The starting design is a 63-residue minibinder that lays two helices against a bacterial proteasome alpha subunit.

Target sequence: MTFPGYVPPSEWKADRSKFVSDSIRDGDDAVVVARCAEGIALVARQHGADLPKGMRSVAEIHDRLAFAAVGPFHEAEGLRVAGIRYADLHAYAYDRLDVTGRSLASMYSQIIGKVFSRPDIKPYEVQVAVAELGLVPSEDRLYTIDFDGSVCAGTGPVLLGATNERSLELPNDATISGVVRAAGPVLDAELTDLEVGLLDRHASTRRHFRRLDATTIVEADRDES

Starting binder: PSPEQKKKDAVLEGKTLDEIGIMLQKLAIAPKTEEEKKQYAENMETANRLLSIMVKIIIRAEQ

Folding the sequences together gives this model.
Amino acid sequence: MTFPGYVPPSEWKADRSKFVSDSIRDGDDAVVVARCAEGIALVARQHGADLPKGMRSVAEIHDRLAFAAVGPFHEAEGLRVAGIRYADLHAYAYDRLDVTGRSLASMYSQIIGKVFSRPDIKPYEVQVAVAELGLVPSEDRLYTIDFDGSVCAGTGPVLLGATNERSLELPNDATISGVVRAAGPVLDAELTDLEVGLLDRHASTRRHFRRLDATTIVEADRDES
Amino acid sequence: PSPEQKKKDAVLEGKTLDEIGIMLQKLAIAPKTEEEKKQYAENMETANRLLSIMVKIIIRAEQ
Repeated sequence: MTFPGYVPPSEWKADRSKFVSDSIRDGDDAVVVARCAEGIALVARQHGADLPKGMRSVAEIHDRLAFAAVGPFHEAEGLRVAGIRYADLHAYAYDRLDVTGRSLASMYSQIIGKVFSRPDIKPYEVQVAVAELGLVPSEDRLYTIDFDGSVCAGTGPVLLGATNERSLELPNDATISGVVRAAGPVLDAELTDLEVGLLDRHASTRRHFRRLDATTIVEADRDES
Repeated sequence: PSPEQKKKDAVLEGKTLDEIGIMLQKLAIAPKTEEEKKQYAENMETANRLLSIMVKIIIRAEQ
């Protein structure tokens, strides 16, 4: 039994979770993050309208770290900038330590989770993915940070937002082309509507992130076949 | 940042993550009126600064 006017956290958090889940689904953004032979691919469905200049669902955070998000633009963009600032300040404060995927995910978890735990304010209506390219493939890690601040870490494909499926199956040795090809149906999107980023395992510079054109990748693979 | 902004930042850096989170999310209300739309750019700038403060607090706590 509870006092009049008291609502246990389990009750209002369930309602809050349903509200945010519905909002993310209705926002119709979607992202796939998956390991591949070339590194880690991040593939996002863009909305059918042109995106404002400089607006991206997938972004670089640090030399071996990338970010993807679904949700209202201003919330996702703020978290992207926070991640970049975290990496910059963290590197400065520690001189000899690199920002890790785990520490970045923990930072997002604290920000998002603290807000979610407050029943009197609007929660972040986002889901975030952090991709960490290892020095060797076995050290690759994918993190998700849900709207309640919950973190999952692993190496299997990650799906955020309004995808057609709840999972993605890929061959062990899938190429970036294979990932993009598999992502289109899951994201319910044409190649021309996909945003593609890659943490490139064989980058010639310290910064591993680069943007790719989905159509070019898929067409190049067909020509070689 | 200006000396004035550094003083404001120092005050905010003394707050808890919960306090900053409340301030941050009060700015997340979608603008509805023309007056609110004019305020939108300032709200987003403030939100970005509050997020930067939260990041600093988190880094300090990691030590």

The first helix meets target Lys114 and the loop bearing Arg118, Ile121 and Lys122. The second rests Leu51, Met54, Val55, Ile58 and Ile59 on a largely nonpolar helical surface that includes target Ala82, Tyr86, Leu89 and Ile111. Throughout, residues numbered above 63 belong to the target and the others to the binder. All complexes are modeled, so structures and outcomes alike are predictions, not measurements.

The first candidate, with phenylalanine in place of Leu17 and lysine in place of Ile59, gives a predicted loss. Leu17 ordinarily touches target Lys114, and Ile59 lies against Tyr86, Leu89 and His90. The candidate cannot be placed reliably, but a charge may suit the latter patch poorly.

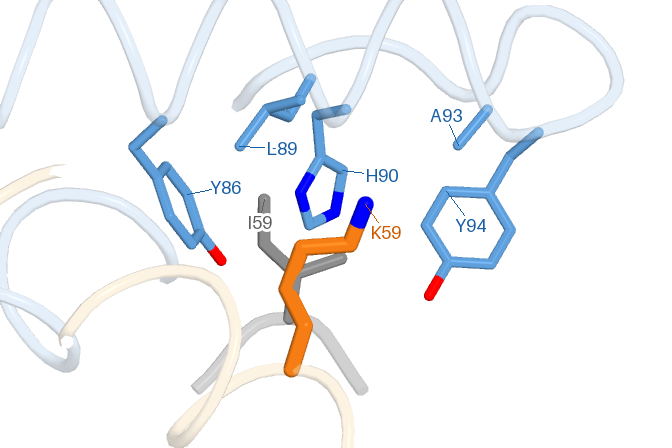
Lysine (orange) in place of Ile59 (gray), with target residues including Tyr86, Leu89 and His90 in blue. Dashes in these pictures mark polar contacts in a single prediction; the discussion ignores those that don't recur across predictions.

Alanine in place of Gly21, with tryptophan in place of Tyr40, is expected to enhance affinity. The larger ring rests on target His74, which tyrosine only grazes. Alanine, like glycine, makes little contact but may steady the helix. This candidate becomes the parent sequence, on which further changes are made.

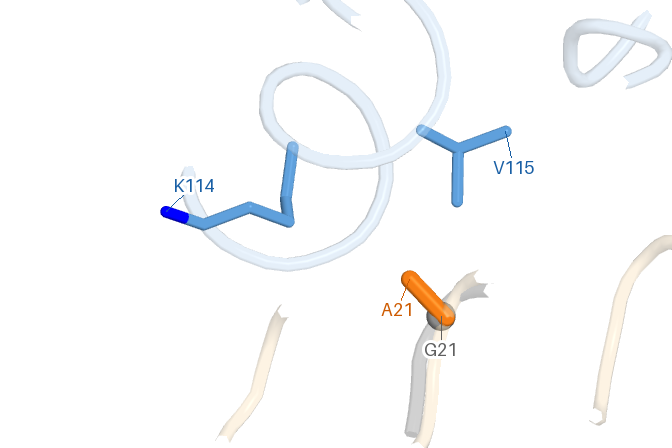
Alanine in place of Gly21, near target Lys114 and Val115.

Arginine in place of Ile58, leucine in place of Ile59 and isoleucine in place of Gln63 bring a large predicted loss. No dependable binding arrangement emerges. Ile58 normally nestles against target Met107, Gln110 and Ile111, where burying a charge could be costly, though disturbing Ile59 or the Gln63 contact with Tyr94 may contribute.

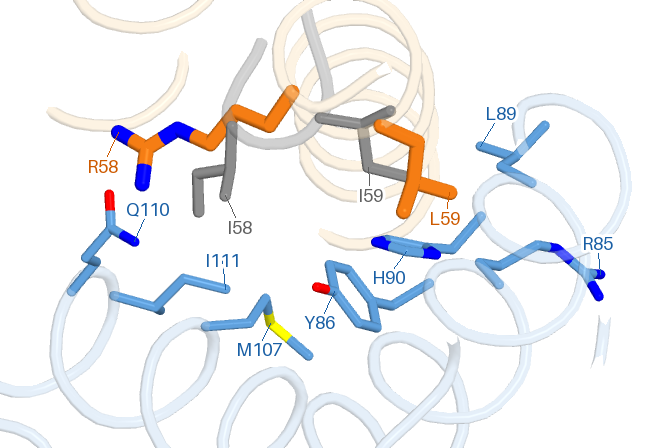
Arginine in place of Ile58 and leucine in place of Ile59, overlaid on the parent pose near target Tyr86, Met107 and Ile111.

Phenylalanine in place of Gln25 and glycine in place of Met44 are strongly disfavored by the calculation, and the binder's position becomes uncertain. Phenylalanine cannot reproduce glutamine's hydrogen bond to the target Lys122 backbone, while glycine removes the side chain covering His74 and may loosen the helix.

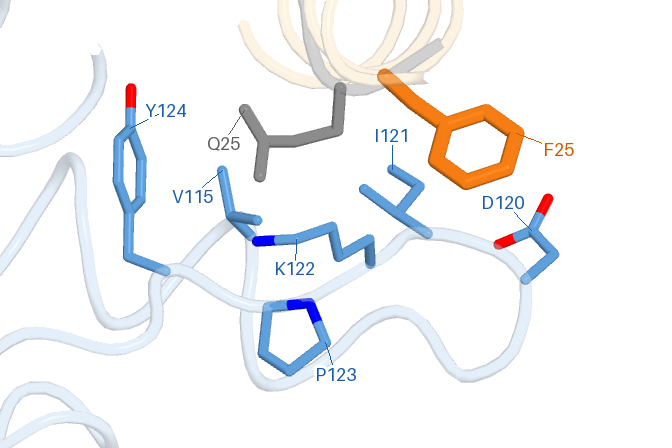
Phenylalanine in place of Gln25, near target Val115, Ile121 and Lys122.

With histidine in place of Trp40 and tryptophan in place of Lys56, the predicted gain is large. Both positions keep their target partners, His74 and Leu89 respectively, although tryptophan plausibly covers leucine better than lysine does. Elsewhere, binder Glu13 takes over the Lys114 salt bridge from Asp18, and Leu17 replaces Ile22 against Arg118. Neither change can be credited alone, and both enter the parent sequence.

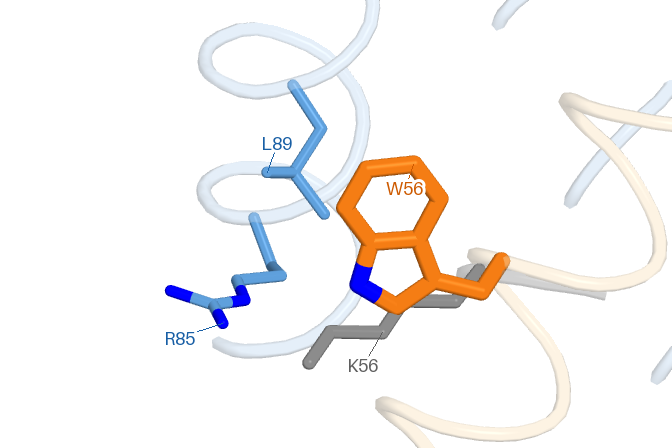
Tryptophan in place of Lys56, beside target Arg85 and Leu89.

Isoleucine in place of Leu17 and alanine in place of Leu27 are expected to reduce affinity sharply. The parent's Leu17 touches target Lys114 and Arg118, and Leu27 touches His74. Altered branching and a shorter side chain may weaken this packing, but there is no trustworthy pose to confirm it.

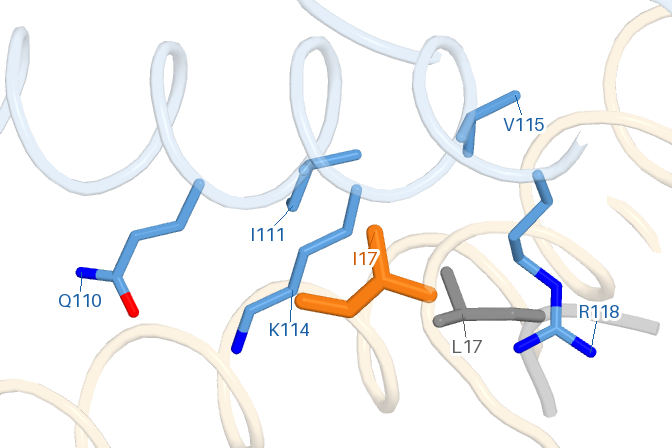
Isoleucine in place of Leu17, overlaid on the parent pose near target Lys114 and Arg118.

Glycine in place of Ala21, methionine in place of Leu24 and phenylalanine in place of Ala47 are predicted to be highly deleterious together. In the parent, Ala21 now meets target Ile121, Leu24 meets Glu75 and Tyr124, and Ala47 has no steady partner. The candidate's placement is too uncertain to reveal the cause.

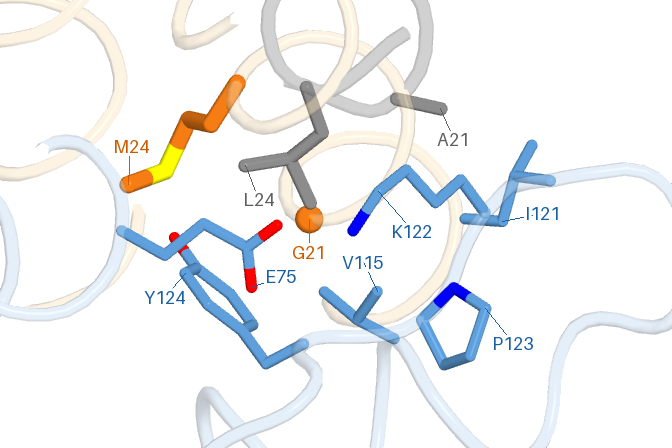
Methionine in place of Leu24 and glycine in place of Ala21, overlaid on the parent pose near target Glu75, Ile121 and Tyr124.

Arginine in place of Glu13, serine in place of Glu62 and asparagine in place of Gln63 produce a large predicted loss. The salt bridge to target Lys114 becomes a meeting of like charges, and serine loses glutamate's hydrogen bond and packing with Tyr86. A new hydrogen bond from Asn63 to Tyr94 apparently cannot compensate.

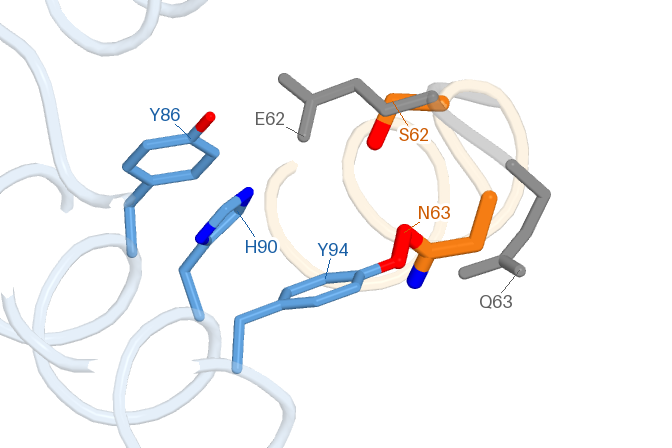
Asparagine in place of Gln63 and serine in place of Glu62, near target Tyr86, His90 and Tyr94.

Threonine in place of Asp18, methionine in place of Leu24 and phenylalanine in place of Ala47 are favored by the calculation. Threonine exchanges a salt bridge with target Arg118 for a hydrogen bond. Met24 keeps leucine's partners while adding Lys122 and a backbone hydrogen bond to His74. Phe47 reaches Gly78, whose lack of a side chain leaves room for a ring. The earlier loss with these last two changes therefore probably reflects glycine at 21, the absence of Thr18, or both. All three join the parent sequence.

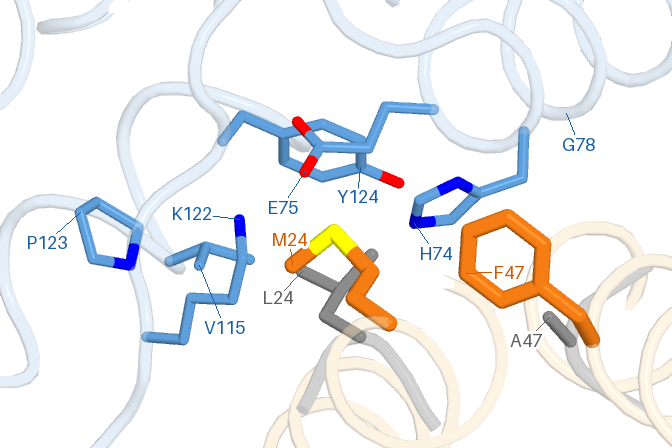
Methionine in place of Leu24 and phenylalanine in place of Ala47, near target His74, Glu75, Gly78 and Tyr124.

Tryptophan in place of Gly14 and glutamine in place of Met44 are expected to reduce affinity. Tryptophan adds packing against target Arg118, and glutamine hydrogen-bonds to the His74 backbone but leaves Glu77. Binder Glu62 also loses its packing on Tyr86, so the losses may outweigh the additions.

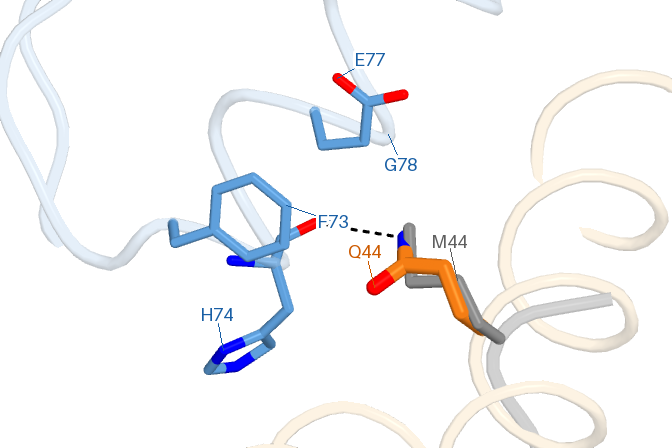
Glutamine in place of Met44, beside target His74 and Glu77.

For histidine in place of Phe47, glutamine in place of Leu51 and glutamate in place of Ser52, the predicted loss is large, with no well-defined complex. Greater polarity probably spoils the packing on target Gly78 and Ile111. Glutamate might in principle pair with Arg85, serine's hydrogen-bond partner, but no benefit is evident.

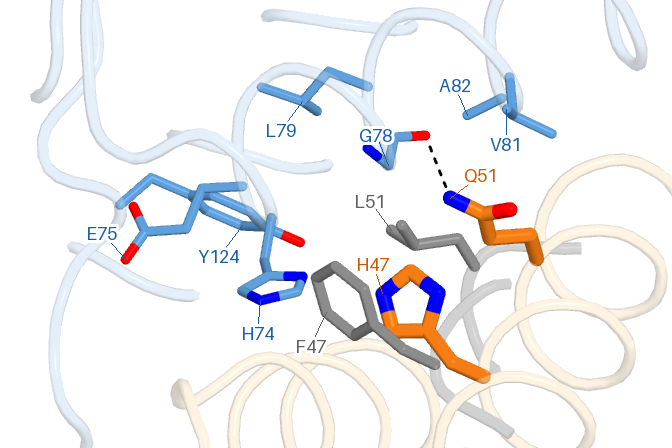
Glutamine in place of Leu51 and histidine in place of Phe47, around target Gly78 and Ala82.

Aspartate in place of Arg49 with threonine in place of Leu51 is strongly disfavored by the calculation. Position 49 makes little contact either way, which casts suspicion on threonine: smaller and more polar, it touches target Ala82 instead of Gly78 and Ile111. The binder shifts, breaking its Glu13 salt bridge.

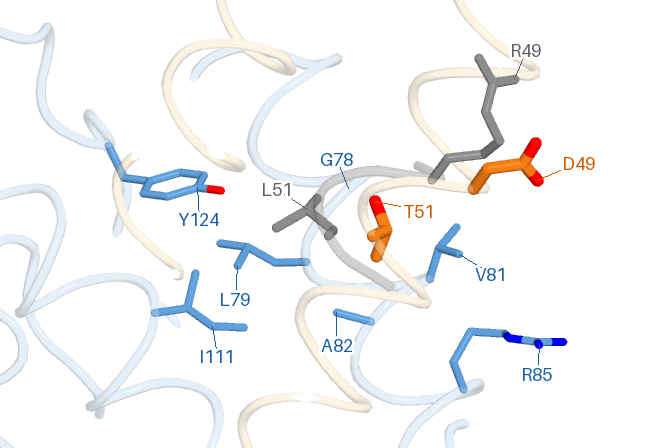
Threonine in place of Leu51 and aspartate in place of Arg49, near target Ala82, Arg85 and Ile111.

Tyrosine in place of Gly14, lysine in place of Thr18 and valine in place of Phe47 are predicted to be deleterious. Tyrosine hydrogen-bonds to target Asp120 and lysine touches Ile121, but both positions give up hydrogen bonds to Arg118. Valine seems too short to reach Gly78.

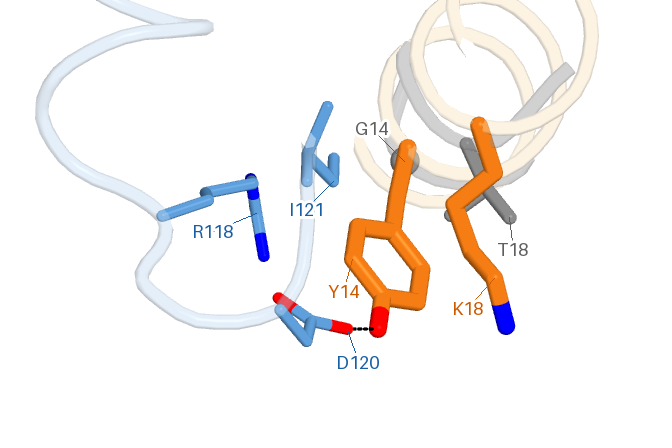
Tyrosine in place of Gly14 and lysine in place of Thr18, near target Arg118, Asp120 and Ile121.

Arginine in place of Met24 and aspartate in place of Ser52 are expected to reduce affinity greatly. Without a credible pose, explanations are tentative. Arginine may fit poorly into methionine's niche among target Glu75, Lys122 and Tyr124, and aspartate, despite nearby Arg85, may destabilize the binder helix.

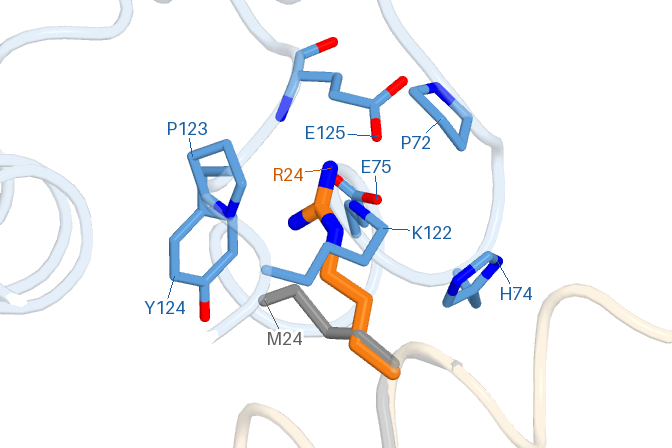
Arginine in place of Met24, overlaid on the parent pose near target Glu75, Lys122 and Tyr124.

Glutamine in place of Gly14, aspartate in place of Ala21 and serine in place of Ala28 are predicted to be neutral. Glutamine adds a hydrogen bond to target Arg118 and aspartate one to the Lys122 backbone, while position 28 still only brushes His74. Lost packing by binder Ile20 and Gln25 may offset these additions, and the parent sequence stands.

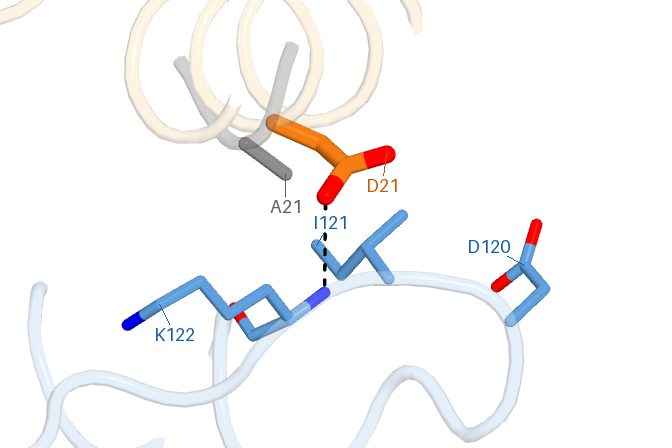
Aspartate in place of Ala21, beside target Asp120, Ile121 and Lys122.

Arginine in place of Leu17 and leucine in place of Ala28 yield a large predicted loss. Arginine stays against target Lys114 and bonds to Gln110, while leucine reaches Glu75, Gly78 and Tyr124. However, the binder moves, perhaps to accommodate the bulk, and its Glu13 and Gly14 lose their bonds to Lys114 and Arg118.

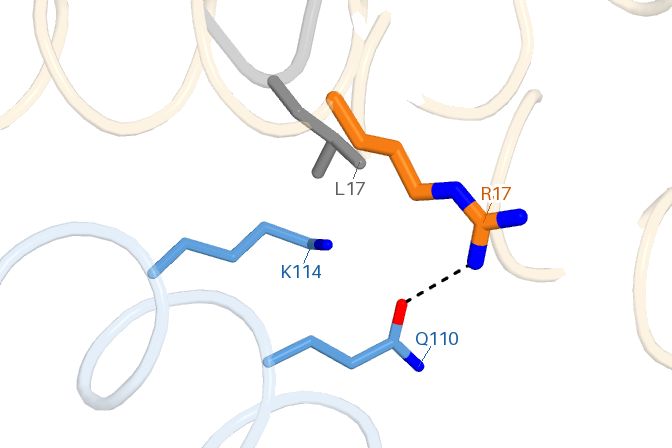
Arginine in place of Leu17, near target Gln110 and Lys114, with the parent overlaid on the new pose.

Tyrosine in place of Glu13 and isoleucine in place of Leu27 are predicted to be strongly deleterious. The salt bridge to target Lys114 disappears, and position 27 leaves His74. Tyrosine instead lies against Arg85 and Leu89 in a shifted pose, suggesting that the old contacts help orient the binder.

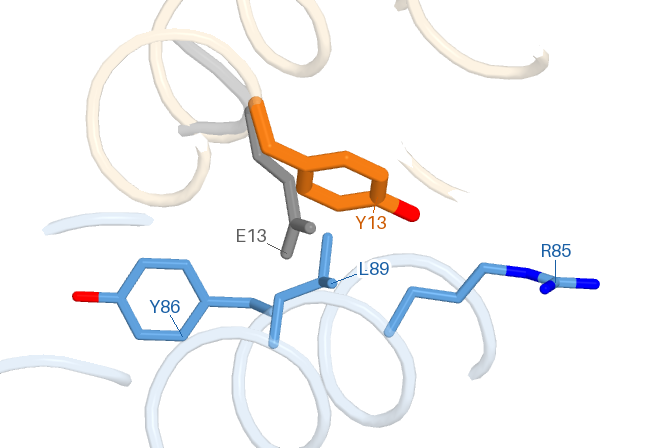
Tyrosine in place of Glu13, near target Arg85, Tyr86 and Leu89, with the parent overlaid on the new pose.

The best design overall, a large predicted gain over the start, carries Thr18, Ala21, Met24, His40, Phe47 and Trp56.

Final binder: PSPEQKKKDAVLEGKTLTEIAIMMQKLAIAPKTEEEKKQHAENMETFNRLLSIMVWIIIRAEQ

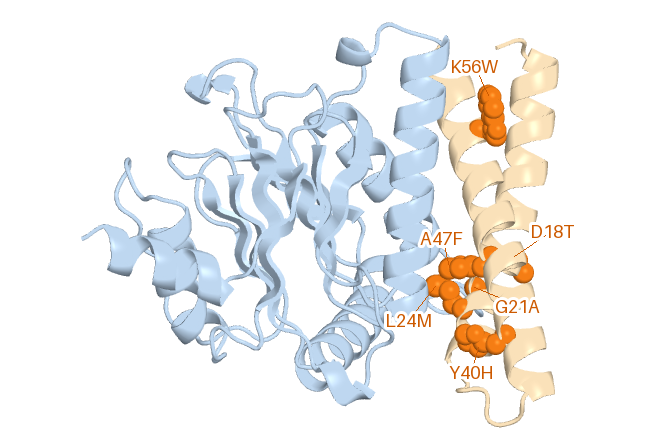
The final complex, with the target pale blue, the binder pale orange and side chains that differ from the start as orange spheres.

Against this target, the predictions favor a hydrophobic face on the second helix: Phe47 over target Gly78, Leu51, Met54 and Ile58 around Ile111, and Val55, Trp56 and Ile59 along Ala82, Tyr86 and Leu89. Beside that face, Ser52 and Glu62 supply hydrogen bonds to Arg85 and Tyr86. On the first helix, they favor an acidic residue at 13 for Lys114, a hydrogen-bonding group at 18 for Arg118, and a compact side chain at 21 against Ile121. Nonpolar Met24, Leu27 and Met44 cover the region around His74 and Glu75.

The calculation disfavors candidates that put charged or polar groups at 51, 58 or 59, strip down the side chains at 27 or 44, or break the Lys114 salt bridge, and new contacts bring no predicted gain when the binder shifts to make them. Because every candidate combines changes, these preferences for individual positions remain inferences.